Student: The target is an ASCH domain-containing protein from Lactobacillaceae: MTAIKQGHKQIEYRKRFFKDAFQAFVCTTGKNGGIELFIKCDTAIQADAAKLAQIGMTVQQDDYHELIDYFQPSGGLAIPILRMATIEMIPRTTLQAQFDRFSVPQGYYFLDTREKMPLLSMLSAQEIQAQHTFPWADNYAAIAAIK

The starting design is a 94-residue minibinder: QLVDEDDENGKLLVFNRKRRQEVKKVLKKYYRDPDKPPVEYDEEEDLYDVELDDGDVLPFTAESLRDLYLVAGFSDETIDANLALARERAYNRR

Predicted starting complex, target first:
């Protein structure tokens, strides 16, 4: 969360996830958790651990060995974060008070369902405070140059 | 940090997934098909796999797949039955 807002994190790493491009709101956990971040993501890059570690190091100076340790033996996904926007934090307790069935996802769930439309509408109506578009044209070029 | 414990890998409330409509189409088309059930359960990963008409296989958590069934218009009772059958087929393959 904080690293994305500061522009340091441009990649969401997952061992298992869907590959399709998507949009999402990000919910943080813990006592002071809630929703303050929106992301627009491109199609995931599926690769082995070595390739993902090179991508992370190249794009955002991630620690190569930490990525190797995380993704061995099977590899995983690097999800490009194309764009982010912040909204004023909505605490989890506020969400739970307003939406009887609100839950924090185990990993993720979909908002664009009939039952979740009121939540999606409320989040989408929030005033955007800041926006940032990450340089993925340059990042994709740099990734393509990895030998 | 890729595996930061400080909530850097936050939980995602997803929308506008590009292939979402294709998954709903498969669920509606095949939910009663005994020869091509739309969902296969992966017991080792605790994921449900949906094969699209072009052959791509997309994994889902139980939570994410239920949401797609609900949007496709299925009742909770039908969803429970479909997921239970997928789990039973996986158990019987052991």
């Amino acid at each position: 969360m904080t690293a994305i807002k500061q522009g340091h994190k441009q990649i969401e790493y997952r061992k298992r996830f869907f590959k399709d491009a998507f949009q999402a709101f990000v919910c943080t956990t813990g006592k002071n958790g809630g929703i303050e971040l929106f992301i627009k993501c491109d199609t995931a890059i599926q690769a082995d651990a070595a390739k993902l570690a090179q991508i992370g190091m190249t794009v955002q100076q991630d620690d190569y060995h930490e990525l190797i340790d995380y993704f061995q033996p099977s590899g995983g996904l690097a999800i490009p974060i194309l764009r982010m926007a912040t909204i004023e934090m909505i605490p989890r307790t506020t969400l739970q008070a307003q939406f009887d069935r609100f839950s924090v996802p185990q990993g993720y769930y979909f908002l664009d369902t009939r039952e979740k439309m009121p939540l999606l509408s409320m989040l989408s109506a929030q005033e955007i405070q800041a926006q940032h578009t990450f340089p993925w044209a340059d990042n994709y070029a740099a990734i393509a140059a990895i030998k | 940090q890729l595996v930061d414990e400080d909530d850097e890998n936050g939980k995602l409330l997803v929308f506008n997934r590009k292939r979402r409509q294709e998954v709903k189409k498969v669920l509606k088309k095949y939910y009663r098909d005994p020869d091509k059930p739309p969902v296969e359960y992966d017991e080792e990963e605790d994921l449900y796999d949906v094969e699209l008409d072009d052959g791509d296989v997309l994994p889902f958590t139980a939570e994410s797949l239920r949401d797609l069934y609900l949007v496709a218009g299925f009742s909770d009772e039908t969803i429970d039955a479909n997921l239970a059958l997928a789990r039973e087929r996986a158990y019987n393959r052991r």

How does it sit?

Tutor: Its first strand pairs through backbone hydrogen bonds with two stretches of the target, Gln23 to Cys27 and Gly107 to Leu111. Binder residues Leu12 to Phe15 rest among hydrophobic side chains, and two helices add contacts nearby. All structures here are computed rather than measured, as is every verdict on binding.

Student: How would Lys11 to Gly change engagement with the target?

Tutor: It strengthens predicted engagement. The lysine lies against target Thr29 and Val104 to Gln106. Glycine gives up those contacts but keeps the backbone pairing with target Cys27, which suggests that a long side chain crowds this spot. This variant becomes the incumbent, the best design so far and the basis for further substitutions.

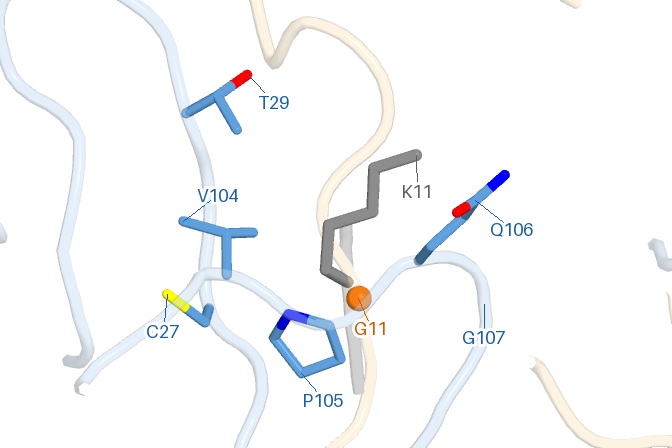
Lys11 to Gly near target Cys27 and Gln106, with the old side chain gray, the new orange and target residues blue. In every panel, a dashed line is a polar contact in that particular model; the text counts only contacts that most of the models share.

Student: Any binding penalty from Val71 to Ala?

Tutor: None predicted, and no bonus either. Valine rests on target Thr113, while alanine only grazes target Glu115, so that contact seems dispensable. The incumbent keeps valine.

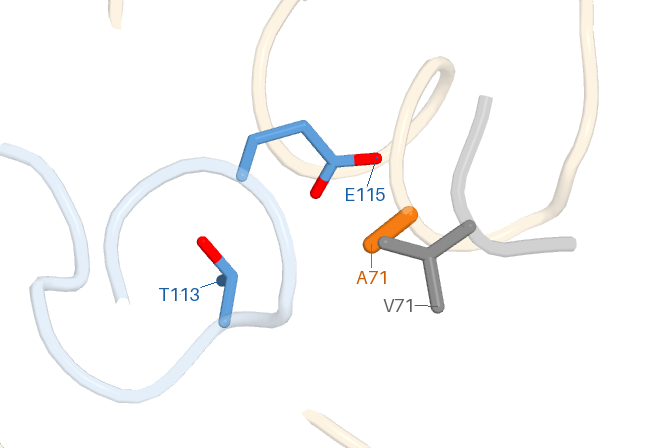
Val71 to Ala beside target Thr113 and Glu115.

Student: Is binding enhanced by Asp6 to Tyr?

Tutor: Yes, it is predicted to be enhanced. The loop aspartate has no lasting partner, whereas tyrosine settles against target Tyr13, plausibly burying extra surface with its ring. Tyr6 joins the incumbent.

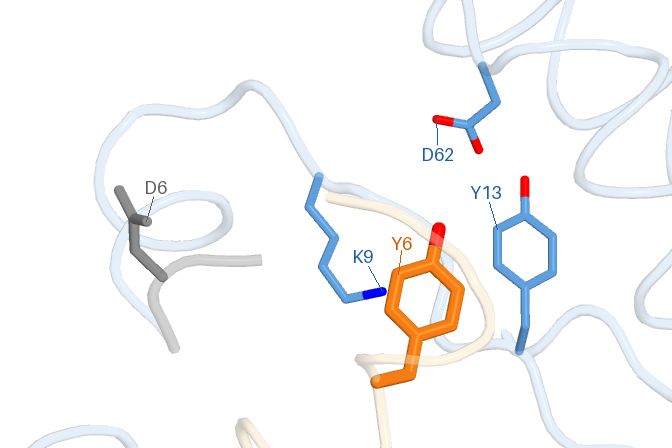
Asp6 to Tyr near target Lys9, Tyr13 and Asp62, with the old binder overlaid on the new pose.

Student: What does Phe60 to Pro do to engagement?

Tutor: It weakens modelled engagement. From the fourth strand, phenylalanine meets target Tyr108 and Phe110. Proline reaches neither, the binder shifts, and its Pro59 loses a backbone hydrogen bond to target Tyr108. Lost aromatic packing and a distorted strand could both contribute.

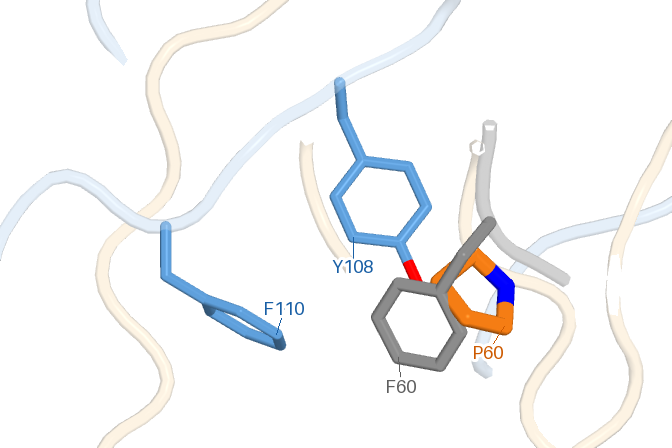
Phe60 to Pro beside target Tyr108 and Phe110.

Student: Is there a penalty for Leu68 to Met?

Tutor: Neither penalty nor bonus is predicted. Both side chains reach from the second helix to target Phe110, which apparently accepts either similarly sized hydrophobic partner. Leucine stays.

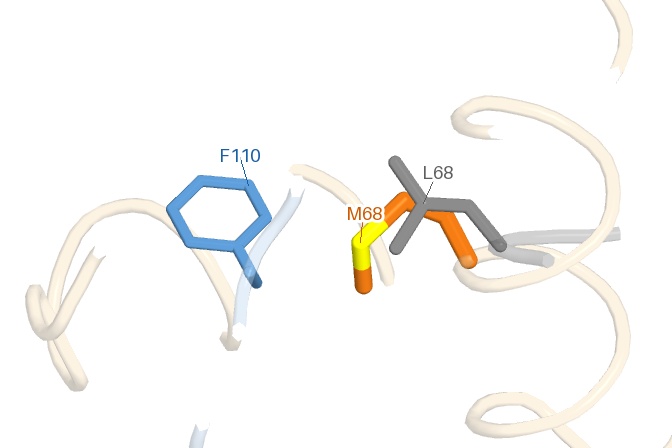
Leu68 to Met against target Phe110.

Student: Does Leu13 to Asp enhance binding?

Tutor: No, predicted binding is greatly diminished, and no reliable pose emerges. Leucine sits in a pocket of target Phe25, Ile35, Pro105, Tyr109 and Leu111. Burying a charge among such oily groups is probably too costly.

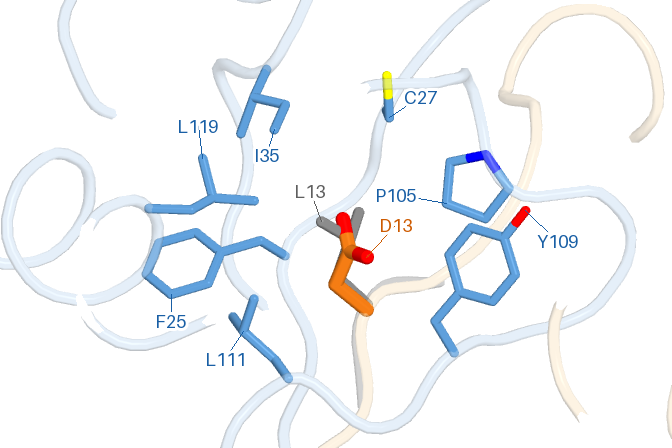
Leu13 to Asp among target Phe25, Ile35, Tyr109 and Leu111.

Student: How would Asp56 to Arg affect engagement?

Tutor: It weakens computed engagement. Aspartate, on the fourth strand, forms a salt bridge with target Lys19, though it also lies near target Asp20. Arginine finds no stable partner, so losing the bridge seems to outweigh any relief from repulsion.

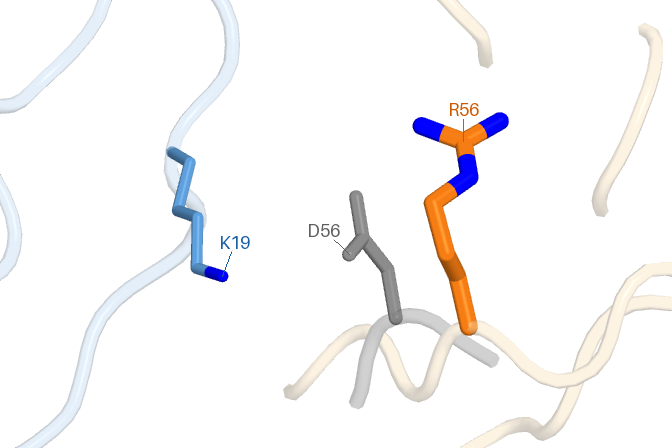
Asp56 to Arg near target Lys19.

Student: Any penalty from Gly11 to Glu?

Tutor: Yes, a large predicted penalty. The backbone pairing with target Cys27 survives, and glutamate now presses against that residue and target Val104. As with lysine, added contacts may mean crowding, here perhaps worsened by an acid in nonpolar surroundings.

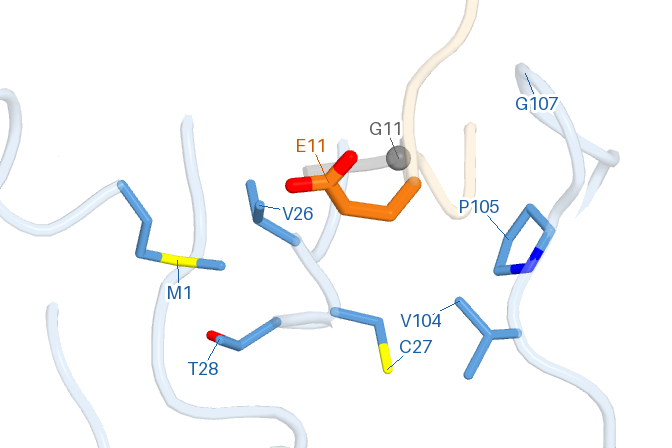
Gly11 to Glu near target Cys27 and Val104.

Student: Is binding enhanced by Asp49 to Gln?

Tutor: No, it is essentially unaltered in the prediction. On the third strand, a salt bridge with target Arg16 gives way to simple contact with it, so this charge appears optional. Aspartate stays.

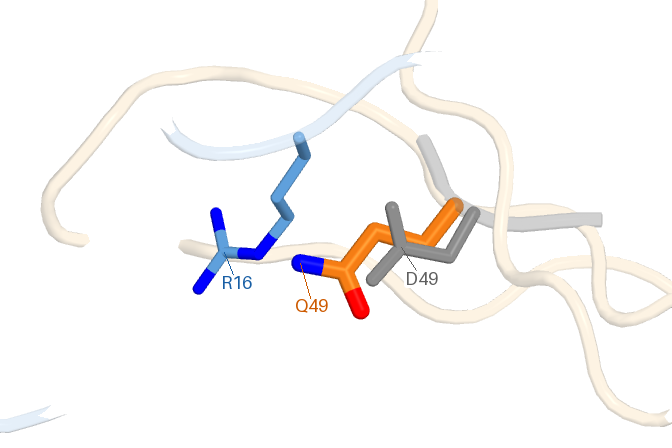
Asp49 to Gln beside target Arg16.

Student: How would Leu13 to Val change engagement?

Tutor: It weakens predicted engagement severely, leaving no trustworthy pose. Valine is hydrophobic, but it is shorter and branches next to the backbone, so it probably cannot fill leucine's space between target Phe25, Ile35 and Leu111.

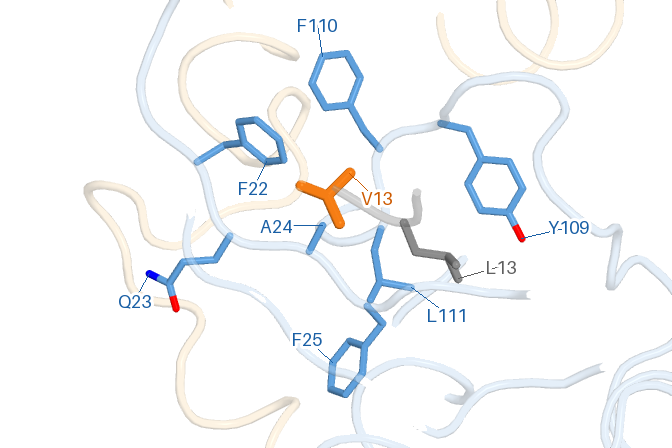
Leu13 to Val near target Phe25, Tyr109 and Leu111, with the variant overlaid on the earlier pose.

Student: Does Glu45 to Arg carry a penalty?

Tutor: Yes, a penalty is predicted. The loop glutamate just brushes target Lys15 and Arg16. Arginine lies against target Arg16, and bringing positive charges together likely costs more than the contact returns.

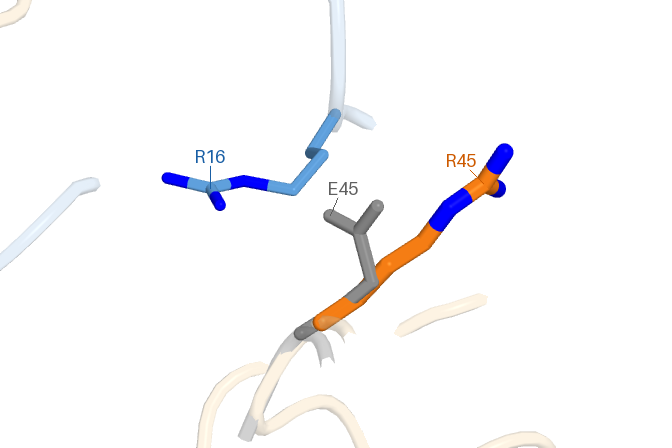
Glu45 to Arg beside target Arg16, with the old binder overlaid on the new pose.

Student: Does Leu58 to Thr enhance binding?

Tutor: Yes, modelled binding is enhanced. Both residues touch target Phe18 from the fourth strand, so that contact doesn't explain it. Threonine suits strands, and binder Asn16 gains hydrogen bonds to target Asp20 and Ala21, but either explanation is tentative. Thr58 enters the incumbent.

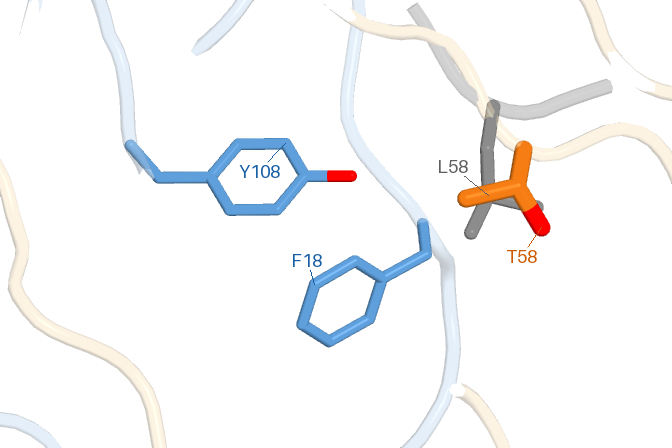
Leu58 to Thr near target Phe18 and Tyr108.

Student: What happens to engagement with Leu47 to Phe?

Tutor: It weakens in the prediction. Either residue leans on target Arg16 from the third strand, while binder Val3 loses touch with target Tyr70. The bulkier ring may disturb the fit, but the contacts give no clear cause.

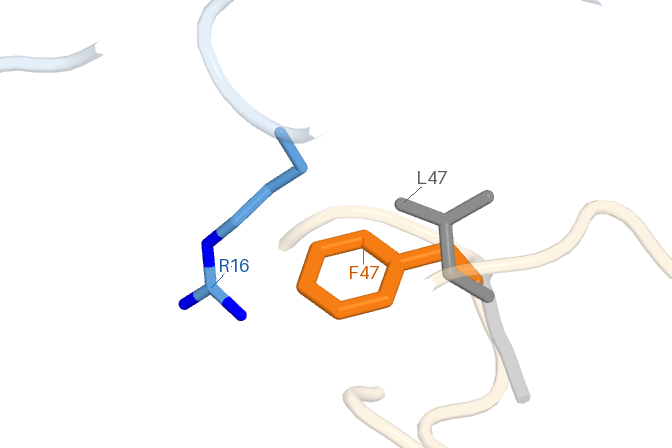
Leu47 to Phe against target Arg16.

Student: Any penalty from Val71 to Leu?

Tutor: Yes, a computed penalty. Leucine only skims target Thr113, where valine nestles. Alanine gives up that packing harmlessly, so the likelier trouble is accommodating a larger side chain on this helix.

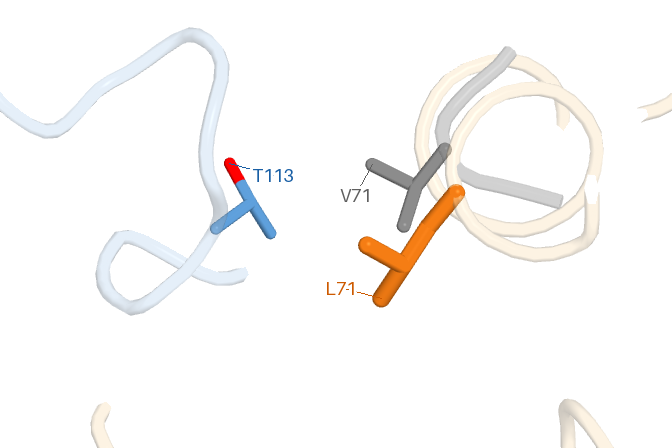
Val71 to Leu beside target Thr113.

Student: Is binding enhanced by Leu13 to Phe?

Tutor: No, predicted binding is essentially unaltered. The ring keeps the backbone pairing and most of leucine's neighbours, and also reaches target Cys27, Phe102 and Leu119. The pocket seems to have room for it without rewarding the bulk. Leucine stays.

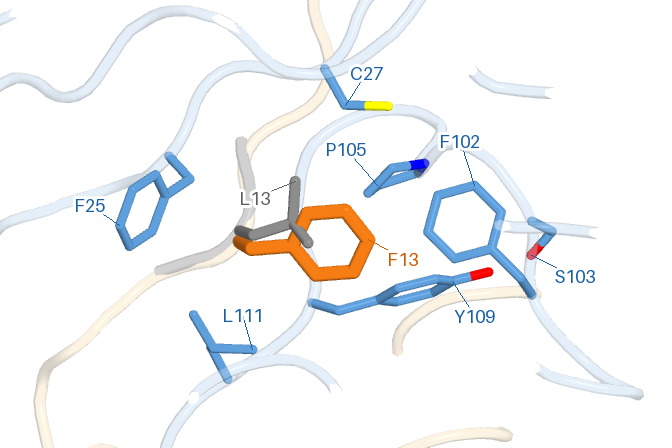
Leu13 to Phe among target Phe25, Cys27, Phe102 and Leu111.

Student: How would Leu13 to Ile change engagement?

Tutor: It weakens predicted engagement. The backbone still pairs with target Phe25, but the side chain trades packing on target Phe25 and Ile35 for Cys27. Isoleucine branches early, like valine, suggesting that shape matters here as well as size.

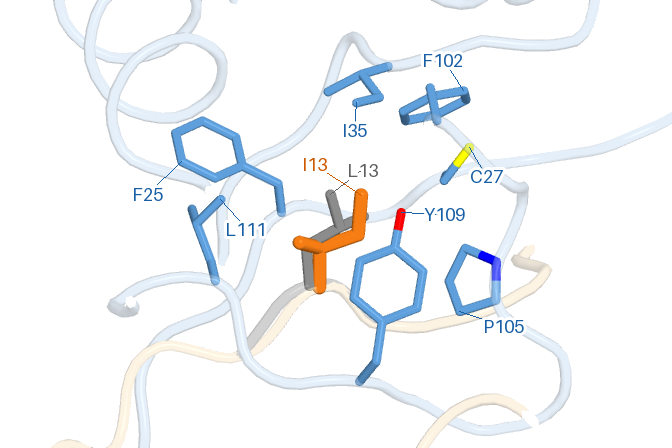
Leu13 to Ile among target Phe25, Cys27 and Ile35.

Student: Is there a penalty for Val14 to His?

Tutor: Yes, a heavy predicted penalty, with no dependable pose. Valine tucks among target Phe18, Phe22, Tyr108 and Phe110 while its backbone pairs with target Tyr109 and Leu111. A larger, polar ring probably fits this aromatic cluster poorly.

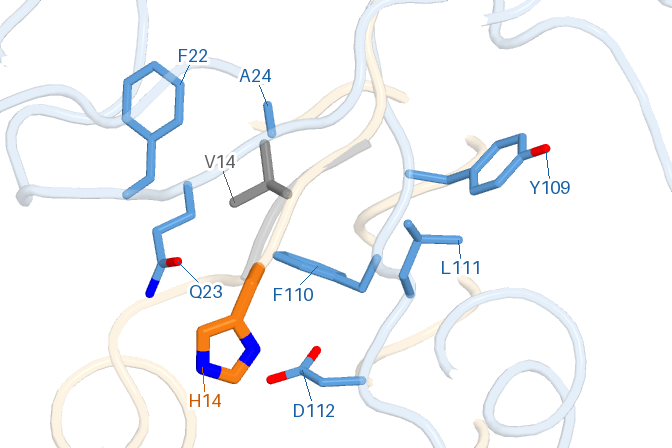
Val14 to His near target Phe22, Tyr109 and Phe110.

Student: Does Phe15 to Gly enhance binding?

Tutor: No, computed binding is diminished. Glycine preserves the backbone pairing with target Gln23 but abandons the ring's contacts, including target Phe25, Phe38, Leu111 and Leu120, presumably leaving that hydrophobic patch uncovered.

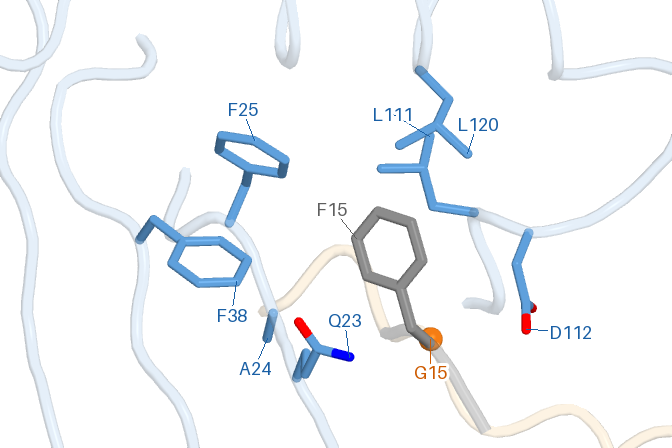
Phe15 to Gly near target Phe25, Phe38, Leu111 and Leu120.

Student: Which design comes out best overall?

Tutor: The incumbent carrying Lys11 to Gly, Asp6 to Tyr and Leu58 to Thr. Its predicted binding is far better than the starting design's, and its interface is modelled with confidence, with Tyr6 now resting on target Lys9. Its sequence is: QLVDEYDENGGLLVFNRKRRQEVKKVLKKYYRDPDKPPVEYDEEEDLYDVELDDGDVTPFTAESLRDLYLVAGFSDETIDANLALARERAYNRR

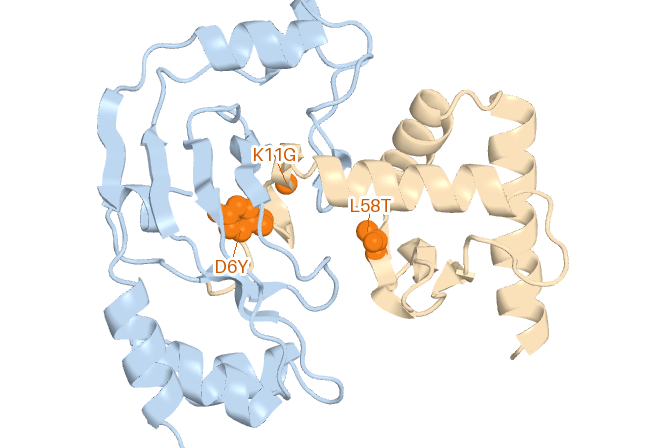
The final complex, target pale blue and binder pale orange, with side chains that differ from the start as orange spheres.

Student: So what does this target want from a binder?

Tutor: The predictions favor a strand paired with the target on both sides, carrying glycine at binder position 11, leucine or phenylalanine at 13, a compact hydrophobic valine at 14 and phenylalanine at 15. Around that core they favor tyrosine at 6, threonine at 58 and phenylalanine at 60, with leucine or methionine at 68 against target Phe110. Position 49 can do without its charge.

They disfavor long charged side chains at 11, an acid or early branching at 13, histidine at 14, stripping the ring from 15 and proline at 60. They also count against extra bulk at 47 or 71, and against arginine at 45 or 56, where the binder faces the target's positive Arg16 and Lys19.